# Side-chain swaps in an antibody Fv against a Rhodococcus Aha1-like protein

The target was the Activator of Hsp90 ATPase homologue 1/2-like C-terminal domain-containing protein from Rhodococcus.

Target sequence: MDASSSITRTVVVNAPRSAVWAAITDPDKISQWFGQRTSLDLSVGGKAAFTWDEHGTARAVVTEVDEPNTFGFRWAADMDADPVIGNSTLVRFTLSEHASGTELTVVETGFDTLDRDVADQKRAREGNVQGWHAELDELVAYLHGVKA

Starting Fv, numbered sequentially along each chain: VH: EVQLQQSGPELVQPGASVKISCKTSGYPLVFLIIHWVKQSHGKSLEWIGGIRAKFDRTSYKQSFKDKATLTVDKSSSTAYMELNSLTSEDSAVYYCATSTFYYWGQGTLVTVSA VL: DILLTQSPAILSVSPGERVSFSCRASQSVGSFLHWFQQRINGSPRLLIEYASTLASGIPSRFSGSGSGTDFTLTINSVESEDIADYYCQQSLNEPYTFGSGTKLEIK

This is the structural model for those sequences.
């Protein structure tokens, strides 16, 4: 995978895999670290919406559910838009065992498929790198992982 | 290491209000949820509510919705709980704690006297 | 509201004995059940998170087990410093709730 077209970030959470799974798939728990409100139909093809009051709603369609290991969705790159080819990227969470709890990896791919020029694709990716860094720090704080 | 330092004890009269502070250090408050817990003498712990500092998003146990107000001041890394219309039943030790109750403040004794 | 029932209210044991604390939830909380110690005049101290995960800095004589509705905290060999009140707490659903506690006494 070309590093300029994808994001990968890994954190370790001091919690069992089932608790981390609930944190990323239960709408009430997602709202504790990822935006302010969530709706989610947790099945392949189900709709999801993640709302930040100051920014809008990121709309998504669930692409993968393999409890308690993998959760994936395709979401629109623009707020308040429906995800379609050319305006969306693919997000995948993967959970695995770790000596200190659970290892969670997020991968986002497909920035090079956005209907934008290369500079804007890169800017979108760079913005989401910062976004994932911040949101995963909040997830760790919410669940109290092993890192400060 | 995360530390929560609460304001000192309060002796107040019925009907008054009190505002308890909870100063955080060792981790940015903006990434935390701060919970507040009541413990009356000789009794168990009772969750009052929590505030997600990044968005000032609050949630309250129903019985405390009209009693407690949770706020944060991000610039001073301090969370606050204000208790209004105090009665003797509000006399308790009040704690602040982080998201999963991993770190706790030292407690603030509130005594409401006639 | 999810009710947590702790039993017994008081445990009285000799140093070195194994003790178990019981917590029963009124509905399943999965693994979202945590255990706290509170010494006299002290703040609550997290012992076990998520049913069985030992918190940082907690002695290995403490352990937790269970899931769903029935949970147990165990001290393999009680020491005099373990004199305290012990509480379970659930974090599955708001309002978060605590059990009524079990007081540990040393004979």
């Amino acid at each position: 995978m070309d590093a300029s077209s994808s994001i990968t970030r890994t954190v370790v959470v001091n919690a069992p895999r089932s608790a981390v799974w609930a944190a990323i798939t239960d709408p009430d728990k997602i709202s504790q670290w990822f935006g302010q409100r969530t709706s989610l139909d947790l099945s392949v093809g189900g709709k999801a919406a993640f709302t930040w009051d100051e920014h809008g709603t990121a709309r998504a369609v669930v692409t993968e559910v393999d409890e308690p290991n993998t959760f994936g969705f395709r979401w629109a790159a623009d707020m308040d838009a429906d995800p379609v080819i050319g305006n969306s990227t693919l997000v995948r969470f993967t959970l695995s065992e770790h000596a200190s709890g659970t290892e969670l990896t997020v991968v986002e791919t497909g920035f090079d498929t956005l209907d934008r020029d290369v500079a804007d694709q890169k800017r979108a990716r760079e913005g989401n790198v910062q976004g994932w860094h911040a949101e995963l720090d909040e997830l760790v704080a919410y669940l109290h992982g092993v890192k400060a | 290491e995360v530390q929560l330092q609460q304001s000192g004890p309060e002796l107040v009269q019925p009907g008054a209000s009190v505002k308890i502070s909870c100063k955080t250090s060792g981790y940015p408050l903006v990434f935390l949820i701060i919970h507040w817990v009541k413990q009356s003498h000789g009794k168990s712990l009772e969750w009052i509510g929590g505030i997600r500092a990044k968005f000032d998003r609050t949630s309250y146990k129903q019985s405390f919705k009209d009693k407690a107000t949770l706020t944060v001041d991000k610039s001073s890394s301090t969370a606050y709980m204000e208790l209004n219309s105090l009665t003797s039943e509000d006399s308790a030790v009040y704690y602040c704690a982080t998201s999963t109750f991993y770190y706790w403040g030292q407690g603030t004794l509130v005594t409401v006297s006639a | 509201d999810i009710l947590l029932t702790q039993s017994p209210a008081i445990l009285s044991v000799s140093p070195g004995e194994r003790v178990s604390f019981s917590c029963r939830a009124s509905q399943s909380v999965g693994s979202f059940l945590h255990w706290f110690q509170q010494r006299i005049n002290g703040s609550p101290r997290l012992l076990i998170e998520y049913a069985s995960t030992l918190a940082s800095g907690i002695p290995s004589r403490f352990s937790g087990s269970g899931s769903g509705t029935d949970f147990t905290l165990t001290i393999n060999s009680v020491e005099s410093e373990d004199i305290a009140d012990y509480y379970c707490q659930q974090s599955l659903n708001e309002p978060y709730t605590f059990g009524s506690g079990t007081k540990l006494e040393i004979k």

All structures and binding outcomes described here were predicted by computation rather than measured.

Variant 1. With heavy-chain Lys54Arg/light-chain Ser31Ala, the Fv was expected to bind more tightly. In CDR-H2, lysine had formed a salt bridge with target Glu138, whereas arginine bridged both Glu135 and Glu138, plausibly because its broad guanidinium group could span neighbouring helical turns. The light-chain alanine gave up a hydrogen bond to target Ser18. Neither swap was tested alone, and both entered the template, the best design so far.

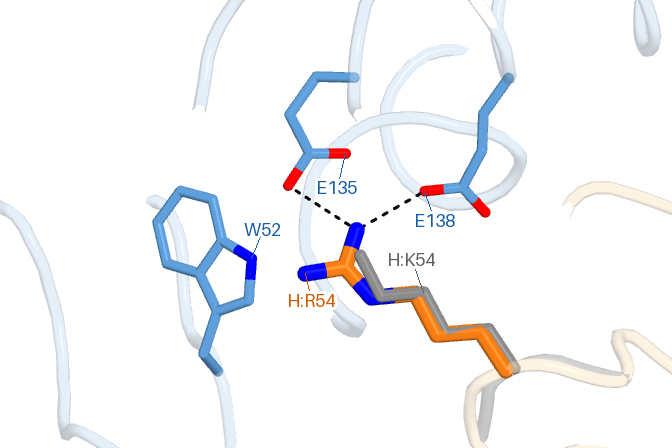
Heavy-chain Lys54Arg is shown with target Trp52, Glu135 and Glu138, the old side chain in gray, the new in orange and the target residues in blue. Dashes in these pictures mark polar contacts in a single prediction; the description keeps to bonds found in a majority of the models.

Variant 2. Predicted binding, given heavy-chain Ile33Met, dropped. This CDR-H1 isoleucine had grazed target Gln32 and Tyr142, while methionine kept only the light touch on Gln32. A compact, branched side chain may have fitted better than a flexible one, and the template kept it.

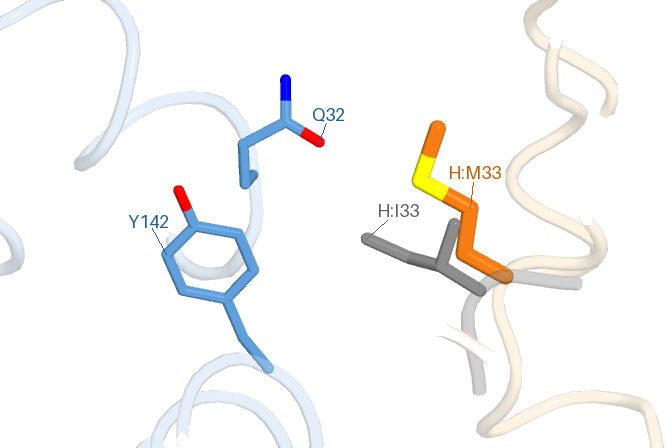
Heavy-chain Ile33Met is shown with target Gln32 and Tyr142.

Variant 3. Following heavy-chain Phe55Asn/Thr100Gly, modelled binding was far weaker, and the Fv could not be placed reliably. In CDR-H2, Phe55 had rested against target Gln36 and Trp52; in CDR-H3, Thr100 had met target Leu143 and His144. Both swaps removed packing surface, so the blame could not be apportioned. Neither was kept.

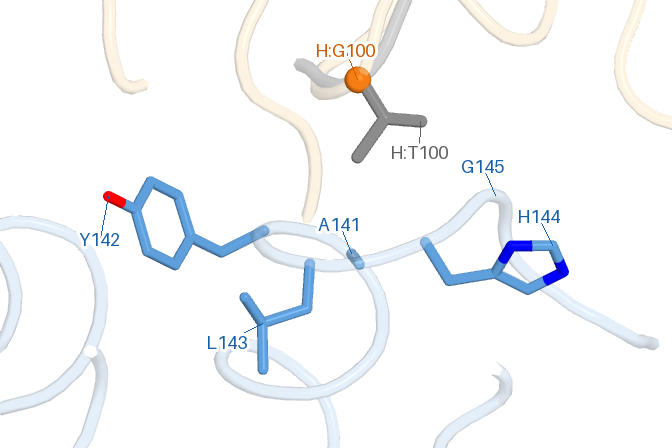
Heavy-chain Thr100Gly is overlaid on the template's pose, beside target residues Ala141 to Gly145.

Variant 4. For light-chain Phe32Met, the computed consequence was a large loss of binding. The CDR-L1 ring had lain against Ala19, Ala22 and Lys29 on the target's helices, and methionine yielded no dependable complex. Hydrophobicity alone apparently could not replace a flat ring over these small alanines.

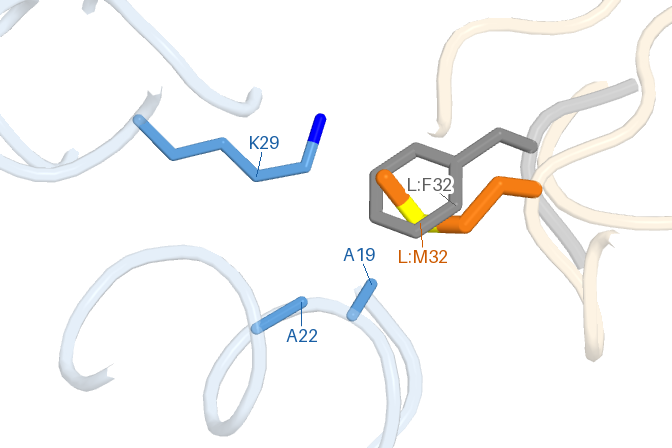
Light-chain Phe32Met is shown with target Ala19, Ala22 and Lys29.

Variant 5. Given heavy-chain Arg52Ile, the variant was expected to fall far short of the template. This CDR-H2 arginine had hydrogen-bonded to the backbone of target Ser31, Gln32, Trp33 and Gly35, packed against Gln32 and Trp33, and paired with Glu138. An isoleucine side chain offered neither donors nor charge, which probably explained why no convincing binding mode emerged.

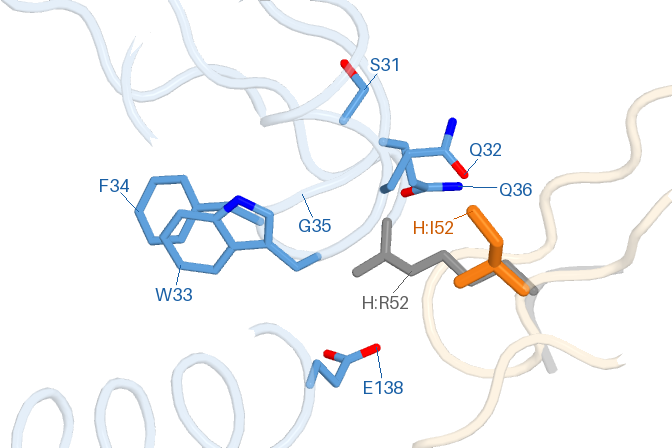
Heavy-chain Arg52Ile is overlaid on the template's pose, beside target residues Ser31 to Gln36 and Glu138.

Variant 6. With light-chain Phe32Gly, the Fv was expected to bind much less tightly, and its position became uncertain. Glycine left nothing to cover target Ala19, Ala22 and Lys29, and may also have loosened the loop. The template still carried only the first pair of swaps.

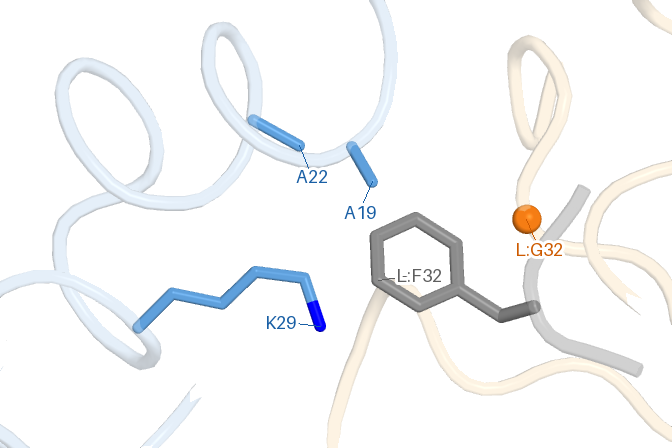
Light-chain Phe32Gly is shown with target Ala19, Ala22 and Lys29.

Variant 7. Following light-chain Leu92Tyr, the Fv was predicted to bind more strongly. The CDR-L3 leucine had held target Lys29 through a backbone hydrogen bond. Tyrosine preserved that bond and also packed against the lysine, presumably because an aromatic face suited its long methylene chain. The swap joined the template.

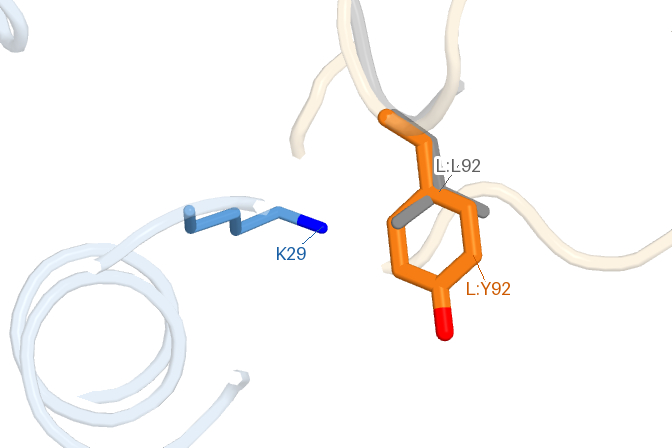
Light-chain Leu92Tyr is shown with target Lys29.

Variant 8. Heavy-chain Asp56Gly made little difference to computed binding. Neither residue at this CDR-H2 position kept a lasting contact with the target. Elsewhere, heavy-chain Arg57 gained a hydrogen bond to the backbone of target Gln32, while heavy-chain Thr100 lost its packing against target Leu143. These shifts may have cancelled, and the swap was not adopted.

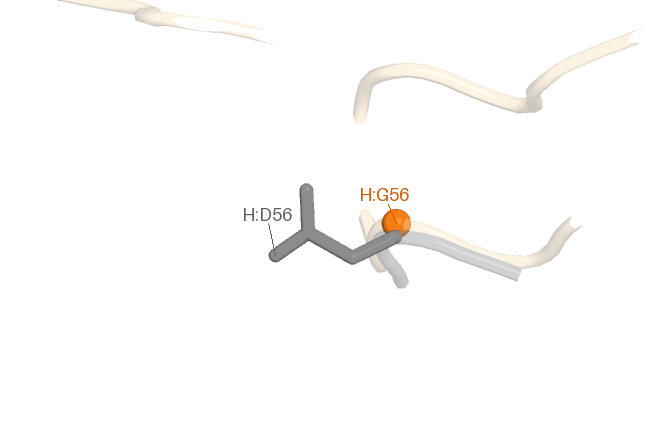
Heavy-chain Asp56Gly is shown with the template overlaid on the variant's pose and no target residue near enough to draw.

Variant 9. Given heavy-chain Arg52Asp, the variant was expected to trail the template by a wide margin. No reliable complex was obtained. Aspartate could not donate arginine's hydrogen bonds to the target backbone and would probably repel target Glu138. Since neutral isoleucine had also fared badly, losing arginine's interactions seemed explanation enough.

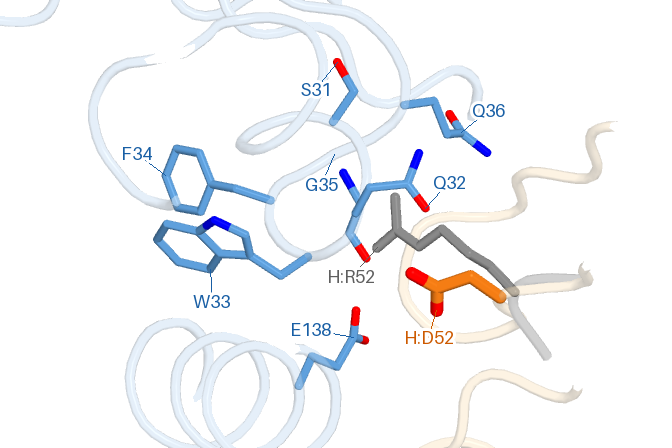
Heavy-chain Arg52Asp is overlaid on the template's pose, beside target residues Ser31 to Gln36 and Glu138.

Variant 10. With light-chain Tyr50Ser, the Fv was expected to bind far less tightly. The CDR-L2 tyrosine had covered target Ala15, Pro16, Ala19 and Leu143 and hydrogen-bonded to the Leu143 backbone. Serine retained a hydroxyl but was probably too short to span this nonpolar patch. The variant found no trustworthy placement and was set aside.

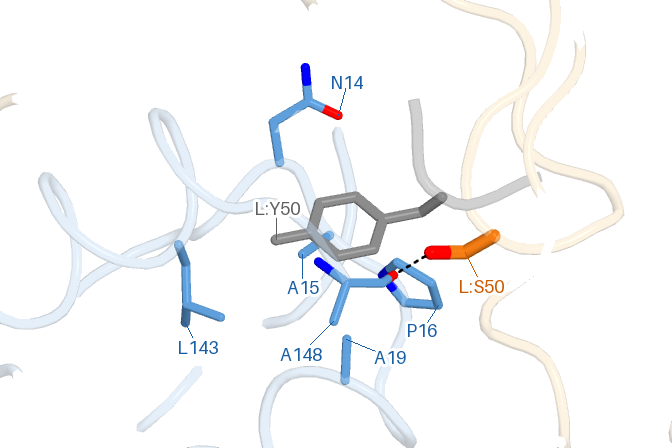
Light-chain Tyr50Ser is shown with target Asn14, Ala15, Pro16, Ala19, Leu143 and Ala148.

Variant 11. Predicted binding, given heavy-chain Ile33Phe/light-chain Phe32Pro, fell steeply, and the Fv sat differently on the target. Heavy-chain Phe33 now made a backbone hydrogen bond to target Glu138 and leaned on Ala141. Light-chain Pro32 met target Val12 instead of the helical patch. Earlier variants made the lost light-chain ring a likely cause, but neither swap was isolated, and both were discarded.

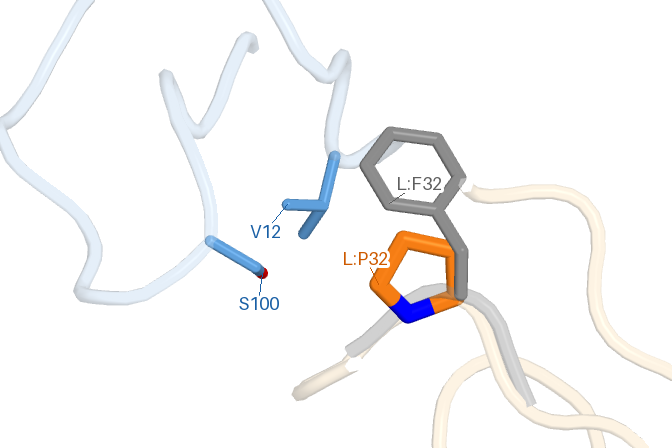
Light-chain Phe32Pro is shown with target Val12 and Ser100, the template overlaid on the variant's pose.

Variant 12. For light-chain Phe32Ile, the modelled consequence was a large loss of binding, with no well-defined complex. A branched aliphatic side chain evidently could not stand in for the ring against target Ala19, Ala22 and Lys29. Together with methionine and glycine, it suggested that a broad, flat shape mattered here.

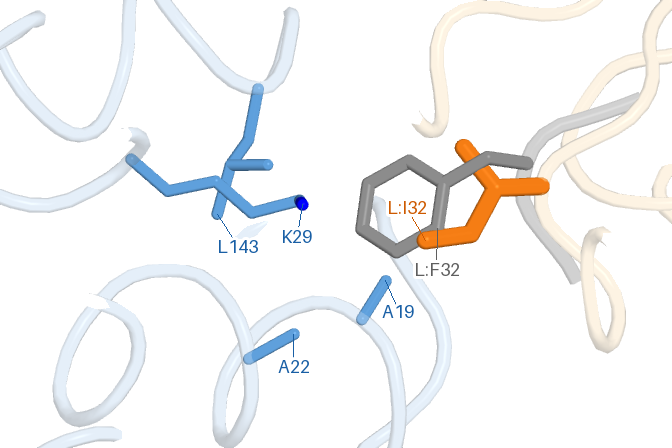
Light-chain Phe32Ile is overlaid on the template's pose, beside target Ala19, Ala22, Lys29 and Leu143.

Variant 13. Following light-chain Tyr92Lys, the Fv was predicted to bind more weakly. The backbone hydrogen bond to target Lys29 survived, but the packing vanished, and like charges may have repelled. Added hydrogen bonds, from heavy-chain Arg52 to target Trp33 and between light-chain Ser91 and target Lys29, did not compensate. Tyrosine stayed.

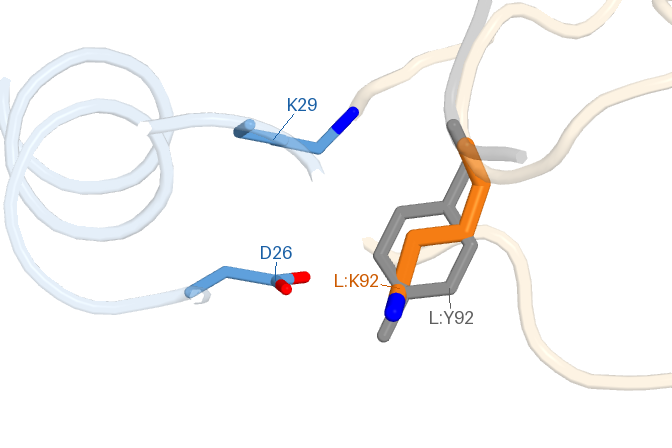
Light-chain Tyr92Lys is shown with target Asp26 and Lys29.

Variant 14. Given heavy-chain Phe31Leu, the variant was expected roughly to equal the template. The CDR-H1 phenylalanine had only brushed target Asp137 and Ala141, and leucine similarly skimmed Glu138 and Ala141. Heavy-chain Ile33 and Arg52 gained contacts while Arg57 and Ser99 lost some, apparently an even trade. The template kept phenylalanine.

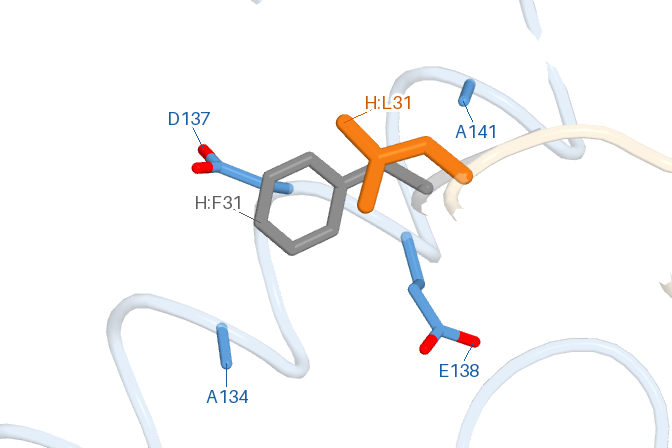
Heavy-chain Phe31Leu is shown with target Ala134, Asp137, Glu138 and Ala141.

Variant 15. With heavy-chain Phe31Asn, the Fv was expected to bind less tightly. Asparagine retained only a faint touch on target Ala141 and was not adopted. The tolerance of leucine suggested a preference for nonpolar residues, though such marginal contacts did not explain the loss.

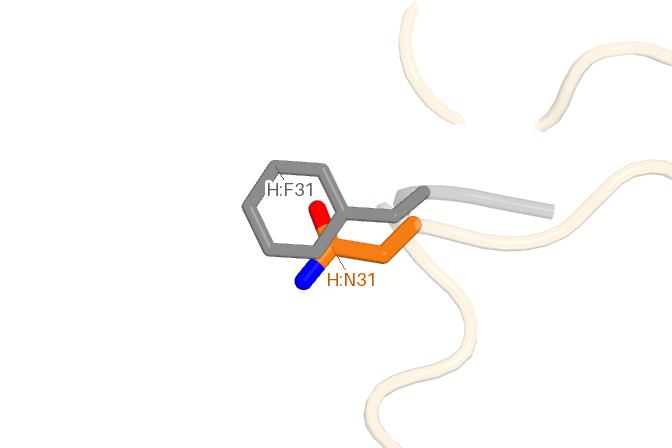
Heavy-chain Phe31Asn is shown with the template overlaid on the variant's pose and no target residue within drawing range.

Variant 16. Computed binding, given heavy-chain Tyr103Phe, stayed about level. The CDR-H3 tyrosine had just reached target Val146, whereas phenylalanine packed against Val146 and Lys147. The hydroxyl seemed dispensable, but closer contact with the target's tail brought no clear benefit, and the template was unchanged.

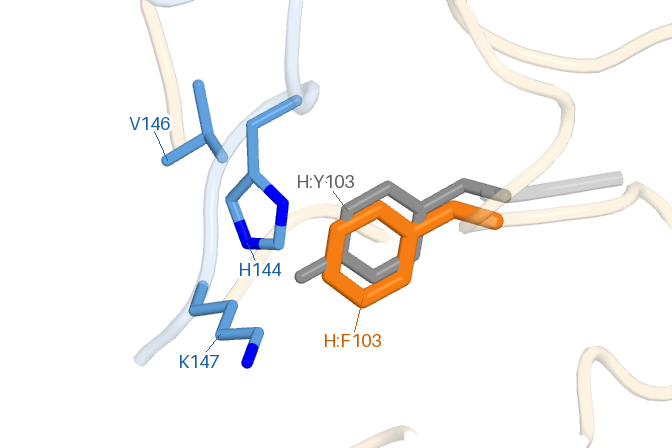
Heavy-chain Tyr103Phe is shown with target His144, Val146 and Lys147.

Variant 17. Following heavy-chain Tyr27Asp, the Fv was predicted to bind more strongly. Tyrosine had rested on target Val146, while aspartate only grazed Val146 and Lys147, with no salt bridge. Nearby in CDR-H1, however, heavy-chain Leu29 gained packing against target Asp137, and heavy-chain Leu32 against target Asp137 and Ala141. Removing the bulky ring may have let the loop settle onto the helix. The swap was kept.

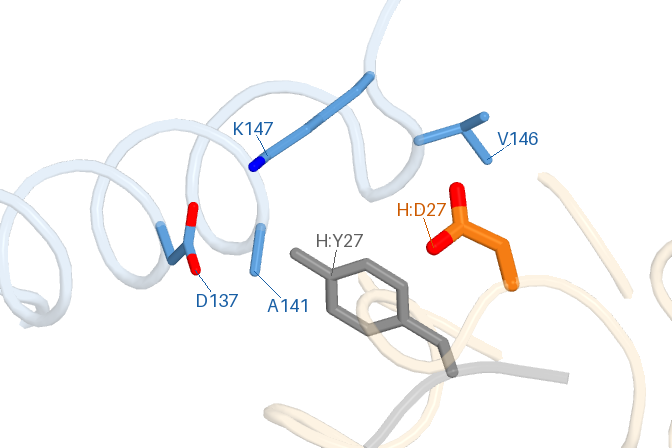
Heavy-chain Tyr27Asp is shown with target Asp137, Ala141, Val146 and Lys147.

Variant 17 was the best design overall and was predicted to bind far better than the starting Fv. It combined heavy-chain Tyr27Asp/Lys54Arg with light-chain Ser31Ala/Leu92Tyr.

Final sequence: VH: EVQLQQSGPELVQPGASVKISCKTSGDPLVFLIIHWVKQSHGKSLEWIGGIRARFDRTSYKQSFKDKATLTVDKSSSTAYMELNSLTSEDSAVYYCATSTFYYWGQGTLVTVSA VL: DILLTQSPAILSVSPGERVSFSCRASQSVGAFLHWFQQRINGSPRLLIEYASTLASGIPSRFSGSGSGTDFTLTINSVESEDIADYYCQQSYNEPYTFGSGTKLEIK

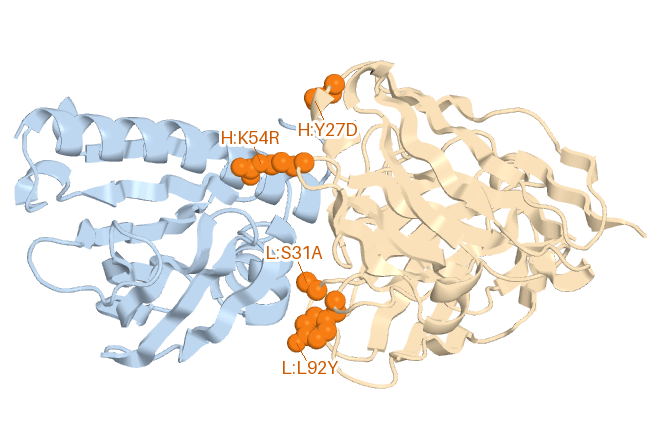
The final complex is shown with the target in pale blue, the Fv in pale orange and the swapped side chains as orange spheres.

Against this target, the predictions favored positive charge in CDR-H2. Heavy-chain Arg52 linked the target backbone around Gln32 to Glu138, and heavy-chain Arg54, tested only alongside another swap, reached target Glu135. On the light chain they favored aromatic rings: Phe32 over target Ala19 and Ala22, Tyr50 across target Pro16 and Leu143, and Tyr92 against target Lys29.

The modelled heavy chain also did best with aspartate rather than tyrosine at 27, a nonpolar residue at 31 and isoleucine at 33, while its Ser99 and Thr100 held target residues Ala141 to His144. The largest predicted losses, and thus the changes to avoid, followed replacing heavy-chain Arg52, removing the ring at light-chain 32 or 50, or trimming heavy-chain Phe55 and Thr100 together.